User: A methionine on a target helix lies amid this site, touched by three binder side chains. The target is a bacterial SnoaL-like domain-containing protein.

Target: MLPPGGKESAVTILDRYNEYADAFEESYEDDDWSRIEPYFTEDAVYEGDPDAEGRDAVLAKLKAGVDAFDRRMDSRTPDFETPTVDGDTLKMKWTVTYTKEGCPSLVISGVEIALFEGDRIKRLRDDFDPEAQKAMGEWMAQHASALQG

Starting minibinder: GAPVRAKAILRILRRAARRFIRNLNGDDDDEDDEEEEEEEEEAGGKTGGAAWFFRFSLRHVLDEAAENGEDEEALAEAAQDVSRQFRATYQQ

Modelled complex:
């Protein structure tokens, strides 16, 4: 009988990311963003223009993003492809379909890229497809007032 | 030429975005933004999401106006229009 204590099941970054994605969707529903805190390193960065630096800032930016857009729509239907992994880097293609009464439907897509440090995300980025950038810009330029809350 | 117009777009975008963020934060006094090294506006917290969508929409509008041959005055006016719309949307 081997002695205990040398080996635990390693959690793959794919497993952790899928857990994070589920936790994100739960936080979207009930606005409890502390749930996703364990999935980020203390010094995590959510890349953007500008970057959010530090775990608290990352969570705040994720919440602020859905508050400013997703939660103001009538429906949000995400479709996430199976992530791919290369070393510590995970990529996941996403598509989200939004509806808002009185407005055209909006379909946007892109790639989320997560760099892991151990079982936590150290850097997160969402790259919108060029067509999605154009579609979002046009939609917002014409219909942002529909999002008044 | 085209390089000059592109620089005007970036300048207009950066000033409008900075002003929009300050306006959402309740700061009506927009001093000390002149002639400085490139700096990013603070975008954390509650205003970060709205600021992101503002830049997205404004860049699209400015790019289209420039592509249609509109001059710098028209670009600045378009930025004011987008800013007004977004303030109405996100200032509650």
């Amino acid at each position: 009988m081997l002695p205990p204590g040398g080996k635990e099941s390693a959690v793959t970054i794919l497993d952790r990311y899928n857990e994070y994605a589920d936790a994100f969707e739960e936080s979207y529903e009930d606005d409890d963003w502390s749930r996703i805190e364990p999935y980020f390193t203390e010094d995590a960065v959510y890349e953007g223009d500008p970057d959010a630096e530090g775990r608290d800032a990352v969570l705040a930016k994720l919440k602020a993003g859905v508050d400013a857009f997703d939660r103001r729509m009538d429906s949000r239907t995400p479709d996430f492809e199976t992530p791919t992994v290369d070393g510590d880097t995970l990529k996941m293609k996403w598509t989200v379909t939004y509806t808002k009464e009185g407005c055209p439907s909006l379909v946007i897509s892109g790639v989320e890229i997560a760099l892991f440090e151990g079982d936590r995300i150290k850097r997160l980025r969402d790259d919108f497809d060029p067509e999605a950038q154009k579609a979002m810009g046009e939609w917002m330029a014409q219909h942002a007032s529909a999002l008044q809350g | 030429g085209a390089p000059v117009r592109a620089k005007a777009i970036l300048r207009i975008l950066r000033r409008a975005a900075r002003r929009f963020i300050r306006n959402l934060n309740g700061d009506d006094d927009d001093e000390d933004d002149e002639e400085e090294e490139e700096e990013e506006e603070e975008a954390g917290g509650k205003t970060g999401g709205a600021a992101w969508f503002f830049r997205f929409s404004l860049r699209h509008v400015l790019d289209e106006a420039a592509e249609n041959g509109e001059d710098e005055e028209a670009l600045a006016e378009a930025a004011q229009d987008v800013s007004r719309q977004f303030r109405a949307t996100y200032q509650q």

Advisor: That is the target's Met140, met by the binder's Phe53 and Ser57 on helix 2 and Phe86 on helix 3. Every structure and change in binding here is computed, not measured.

User: The first step changes the binder's glutamate 41 to glutamine, tryptophan 52 and phenylalanine 56 to asparagine, and tyrosine 90 to leucine. What happens?

Advisor: Glu41 has no steady partner, while the aromatics cover the target's Phe128, Gln133, Met136, Ala68 and Arg72. The step is computed to be strongly unfavorable. No reliable pose emerges, probably because losing three rings removes much nonpolar contact.

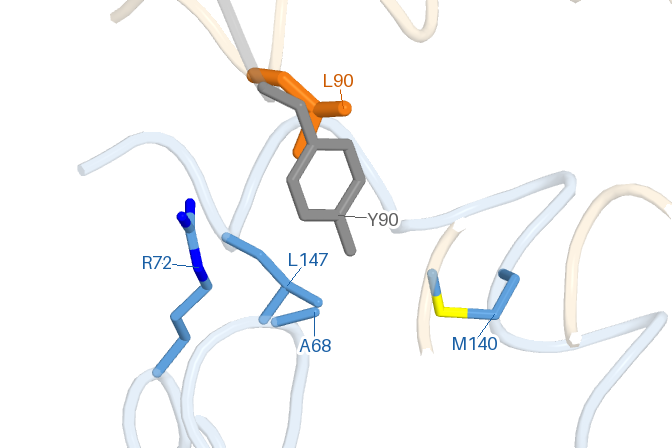
Tyrosine 90 to leucine, overlaid on the earlier pose, with the old side chain gray, the new orange, and target Ala68, Arg72, Met140 and Leu147 blue. These views use one predicted model apiece and draw its polar contacts as dashes; a bond that most other predictions lack is treated as absent in the text.

User: And glutamate 40 to aspartate, alanine 50 to lysine, phenylalanine 56 to tyrosine and alanine 88 to serine?

Advisor: Glu40 lacks steady contacts. On the target, Ala50 grazes Ala68, Phe56 meets Phe128, Gln133 and Met136, and Ala88's backbone hydrogen-bonds to Gln148. This comes out unfavorable. The binder's placement is uncertain; added polar groups may suit this surface poorly.

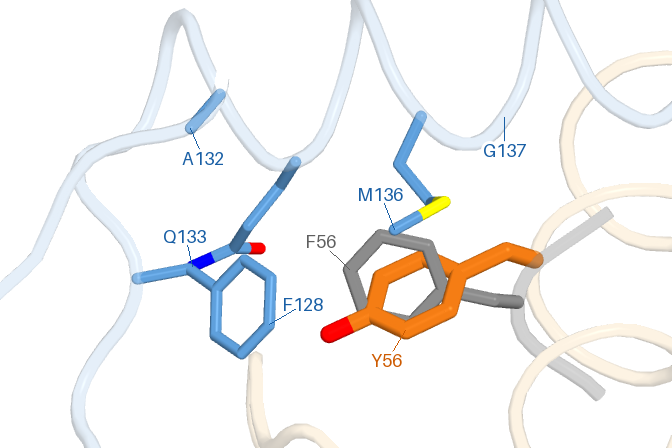
Phenylalanine 56 to tyrosine, near target Phe128, Gln133 and Met136.

User: What about glutamate 40 to tyrosine, glutamate 41 and glycine 45 to tryptophan, and valine 61 to phenylalanine?

Advisor: Of the three loop residues, only Gly45 brushes the target, at Ala60 and Ala64; Val61 on helix 2 skims target Ala141. The prediction is strongly unfavorable. Without a dependable pose, contacts cannot explain why.

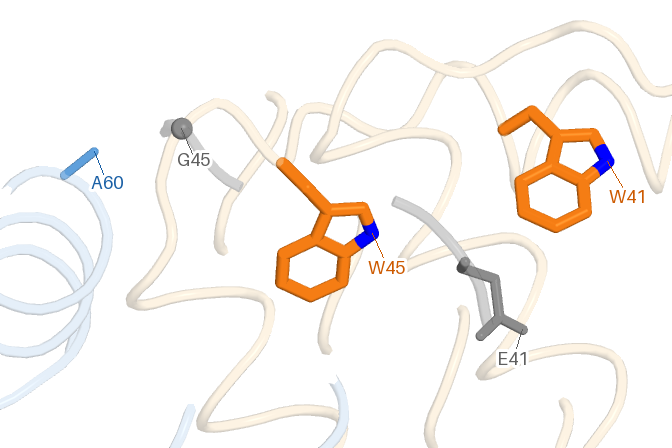
Glycine 45 and glutamate 41 to tryptophan, overlaid on the earlier pose near target Ala60.

User: Alanine 43 to serine, glutamate 64 to arginine, phenylalanine 86 to alanine and tyrosine 90 to histidine?

Advisor: Ala43 touches target Pro50, and Glu64 sits near the like-charged target Glu138. Phe86 covers target Met140 and Ala144, and Tyr90 covers Ala68 and Arg72. The set is computed to be highly unfavorable. No convincing complex forms, so lost helix 3 packing may outweigh any relief of repulsion.

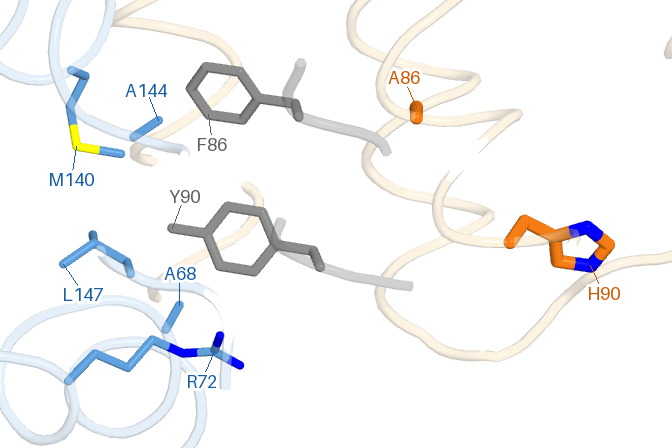
Tyrosine 90 to histidine and phenylalanine 86 to alanine, overlaid on the earlier pose near target Ala68, Arg72, Met140 and Ala144.

User: How about phenylalanine 56 to leucine with alanine 88 to glycine?

Advisor: Phe56 lies against target Phe128, Gln133 and Met136, and Ala88 bonds to target Gln148. This pair is computed to be strongly favorable and becomes the reference, the design that further replacements build on and are compared with. Leu56 rests on Met136, and Gly88 keeps the backbone bond. A smaller nonpolar side chain may fit better at 56, though neither replacement is tested alone.

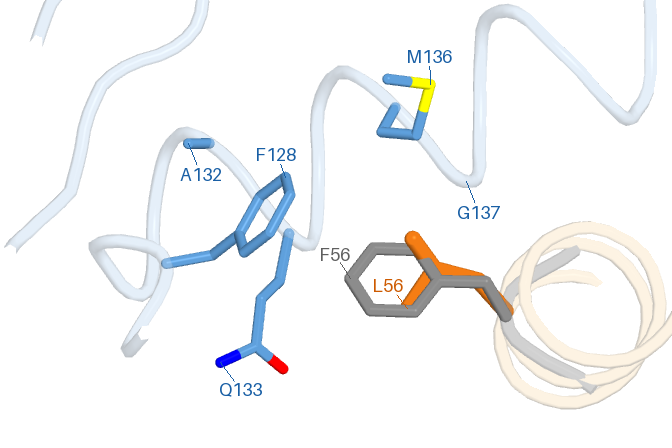
Phenylalanine 56 to leucine, near target Phe128, Gln133 and Met136.

User: And phenylalanine 53 to arginine with glycine 88 to leucine?

Advisor: Phe53 nestles among target Ala68, Phe69, Met136 and Met140, while Gly88 bonds to Gln148. The result is strongly unfavorable. The binder finds no reliable placement, plausibly because burying a charge in that nonpolar patch is costly.

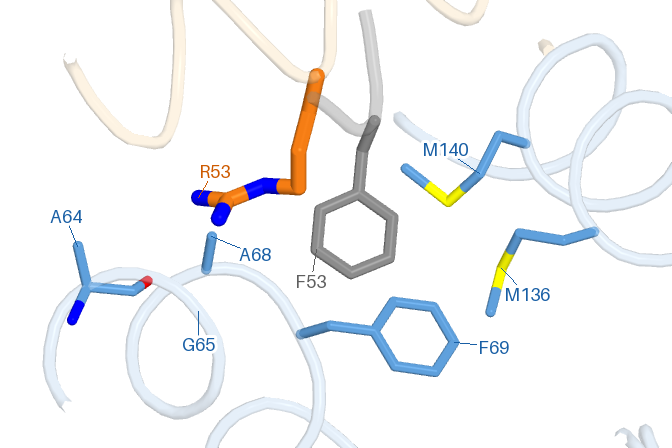
Phenylalanine 53 to arginine, overlaid on the earlier pose near target Ala68, Phe69, Met136 and Met140.

User: What of glycine 49 to alanine and threonine 89 to valine?

Advisor: Gly49 grazes target Ala64, Gly65 and Ala68. Thr89 touches target Ala144 and Leu147, hydrogen-bonding to the former's backbone. Computed to be favorable, this becomes the reference. Ala49 now presses on Ala64, while Val89 keeps both nonpolar contacts and bonds through its backbone to target Arg72. Binder Gln85 leaves Ala144. Added nonpolar contact and a steadier helix 2 may both contribute.

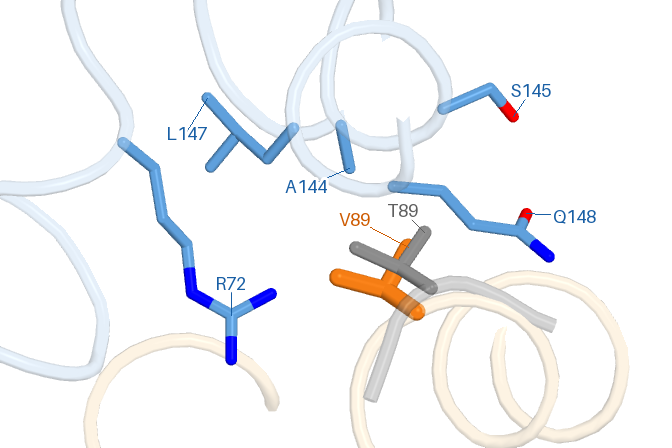
Threonine 89 to valine, near target Arg72, Ala144 and Leu147.

User: Alanine 43 to valine, alanine 49 to serine, valine 61 to alanine and valine 89 to isoleucine?

Advisor: Ala43 and Val61 skim target Pro50 and Ala141; Ala49 and Val89 hold the contacts just described. The step is predicted to be very unfavorable. Val43 and Ala61 lose touch, Ser49 leaves Ala64, and Ile89 retains only Ala144. Binder Gln85 also loses a hydrogen bond to target Ser145. These losses seemingly outweigh Arg55's new salt bridge to target Asp49 and Leu56's contact with Gln133.

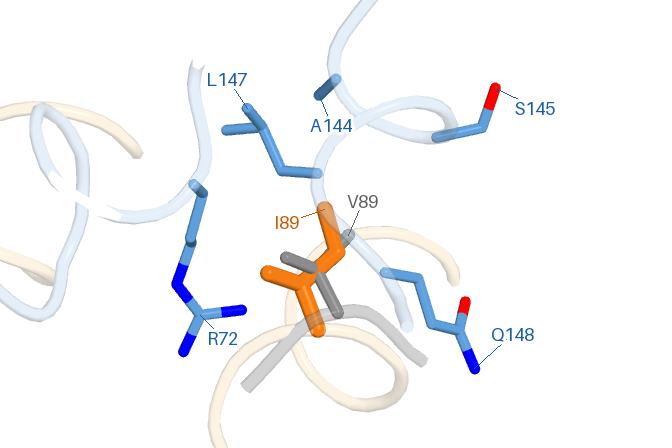
Valine 89 to isoleucine, near target Arg72, Ala144 and Leu147.

User: What follows from phenylalanine 53 to leucine and phenylalanine 86 to tryptophan?

Advisor: Both rings touch target Met140. Replacing them is computed to be strongly unfavorable. Trp86 keeps its partners, but Leu53 misses Met140, and the binder's Ala49 and Gln85 lose contacts. A shorter side chain beside a bulkier one may shift how the helices sit.

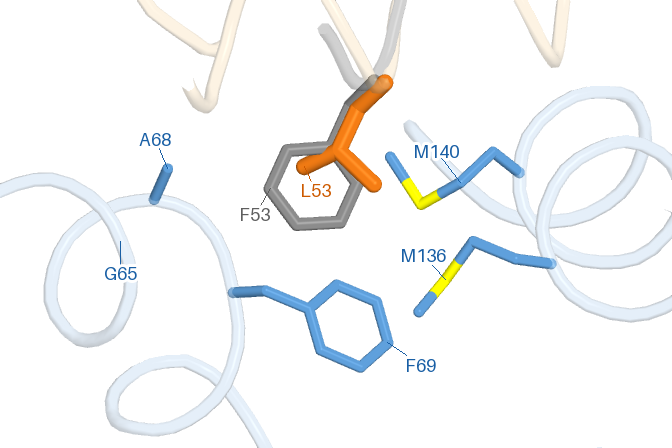
Phenylalanine 53 to leucine, near target Phe69, Met136 and Met140.

User: And phenylalanine 53 to arginine, arginine 55 to glutamine, leucine 56 to phenylalanine and phenylalanine 86 to isoleucine?

Advisor: Arg55 just reaches target Asp49; the others together cover target Met136 and Met140. The computed effect is highly unfavorable. No trustworthy pose remains, and charge at 53 is again a suspect, though not isolated.

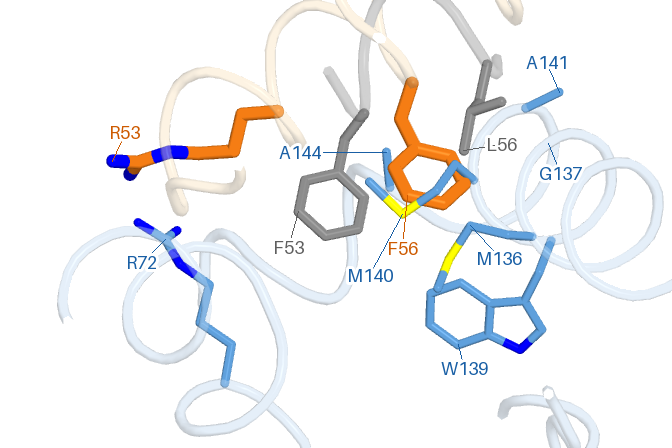
Phenylalanine 53 to arginine and leucine 56 to phenylalanine, overlaid on the earlier pose near target Met136 and Met140.

User: Serine 57 to alanine with valine 61 to leucine?

Advisor: Ser57 touches target Met140 and hydrogen-bonds to the backbone of Ala141, which Val61 grazes. The prediction is neutral, so the reference stands. Both new residues lean on Ala141, and Ala57 keeps Met140, perhaps offsetting the lost hydrogen bonds of Ser57 and Gln85.

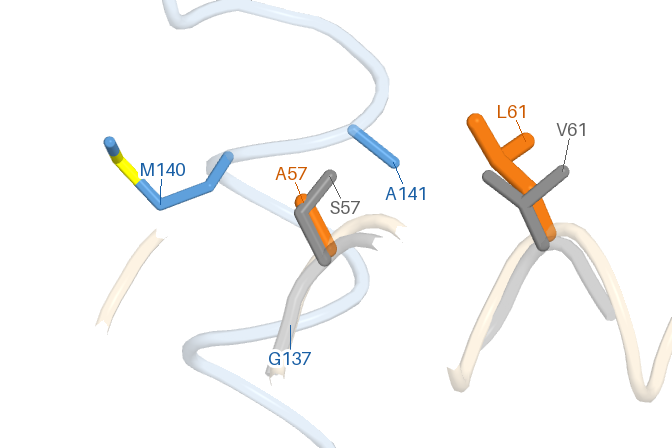
Serine 57 to alanine and valine 61 to leucine, near target Gly137, Met140 and Ala141.

User: How do lysine 46 to histidine and tyrosine 90 to tryptophan fare?

Advisor: Lys46 brushes target Ala64; Tyr90 lies against target Arg72 and Ala68, bonding to the latter's backbone. They are computed to be strongly unfavorable. His46 makes only glancing contacts, Trp90 keeps Ala68 but trades Arg72 for Met140, and Gln85's bond disappears. The larger ring may fit poorly beside Arg72.

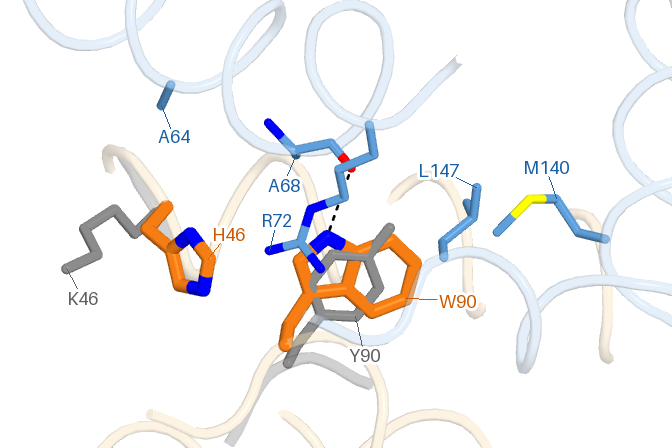
Tyrosine 90 to tryptophan and lysine 46 to histidine, near target Ala64, Ala68, Arg72 and Met140.

User: Aspartate 33 to glycine, tryptophan 52 to phenylalanine, serine 57 to alanine and histidine 60 to tryptophan?

Advisor: Loop residue Asp33 has no steady partner. On the target, Trp52 meets Phe128, Ser57 meets Met140 and Ala141, and His60 spans Gly137, Glu138 and Ala141. The combination comes out favorable and is the new reference. The partners stay much the same, though the Ser57 and Gln85 hydrogen bonds go. Trp60's broad ring may better cover the small Gly137 and Ala141, but no replacement can be credited alone.

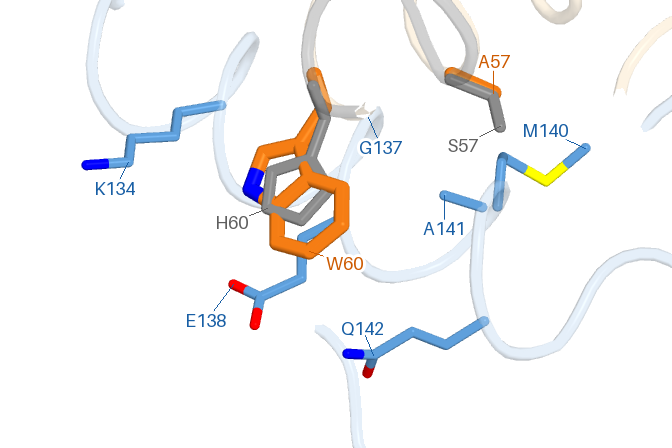
Histidine 60 to tryptophan and serine 57 to alanine, near target Gly137, Glu138, Met140 and Ala141.

User: What about alanine 49 to aspartate and valine 89 to phenylalanine?

Advisor: Ala49 rests on target Ala64, and Val89 on Ala144 and Leu147. This step is computed to be very unfavorable. Binder Asp49 gains a salt bridge to target Lys61, Phe89 adds packing against Arg72 and Gln148, and Ala43 settles on Pro50. Those gains don't explain the result; the lost backbone bond to Arg72, or stripping water from the aspartate, might.

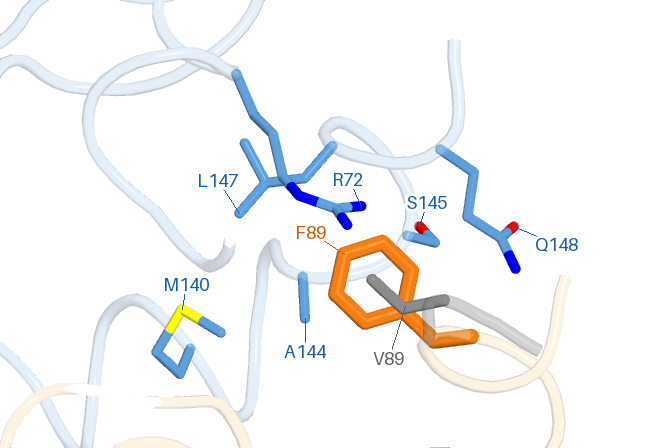
Valine 89 to phenylalanine, near target Arg72, Ala144, Leu147 and Gln148.

User: And glycine 48 to aspartate with arginine 55 to lysine?

Advisor: Gly48 has no lasting contact, and Arg55 grazes target Asp49. Predicted binding is essentially unchanged, so neither is kept. Asp48 touches target Pro50 and Lys55 forms a salt bridge with Asp49, which perhaps gains little in competition with water.

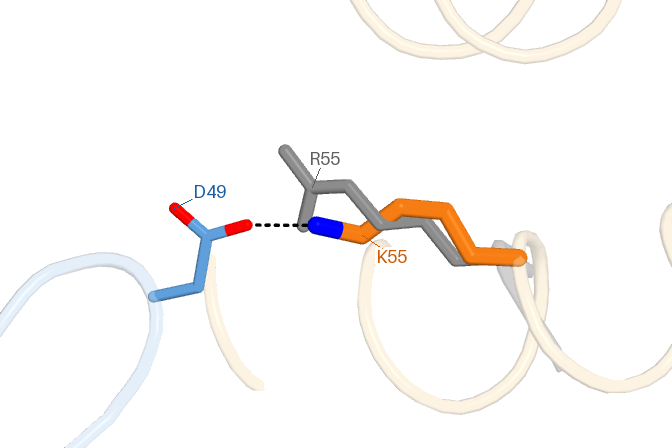
Arginine 55 to lysine, near target Asp49.

User: Which design is best overall, and what does this target want?

Advisor: The best carries Gly33, Ala49, Phe52, Leu56, Ala57, Trp60, Gly88 and Val89. It is computed to be far more favorable than the start, with a confidently modelled interface.

Its sequence: GAPVRAKAILRILRRAARRFIRNLNGDDDDEDGEEEEEEEEEAGGKTGAAAFFFRLALRWVLDEAAENGEDEEALAEAAQDVSRQFRGVYQQ

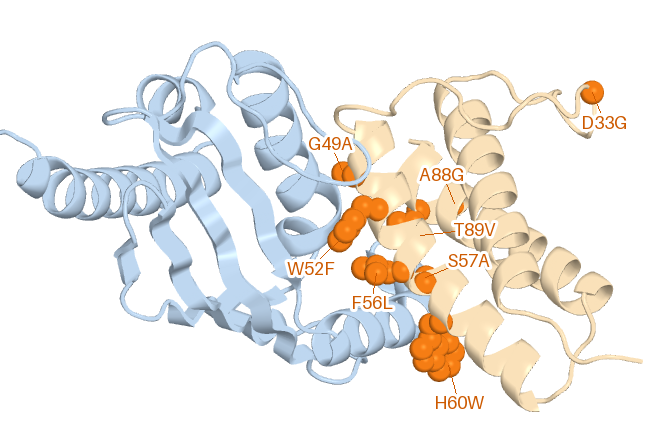
The whole final complex, with the target pale blue, the binder pale orange, and side chains that differ from the start as orange spheres.

The predictions favor a closely fitted, mostly nonpolar face around the target's Met136 and Met140. On helix 2, that means phenylalanine at 53, reaching both methionines, Ala68 and Phe69, with leucine at 56 beside it. Small alanines suit 49 and 57, while aromatic rings at 52 and 60 cover target Phe128 and the surface from Gly137 to Ala141.

On helix 3, they favor phenylalanine at 86 against target Met140, compact valine at 89 against Ala144 and Leu147, and tyrosine at 90 against Ala68 and Arg72, with backbone hydrogen bonds from 88 and 89.

They disfavor designs with charge at 53, polar side chains at 49 or 56, extra bulk at 89, or resized side chains at 53, 86 and 90, and no step adding a salt bridge improves predicted binding. Because the replacements always come in groups, each of these preferences remains an inference.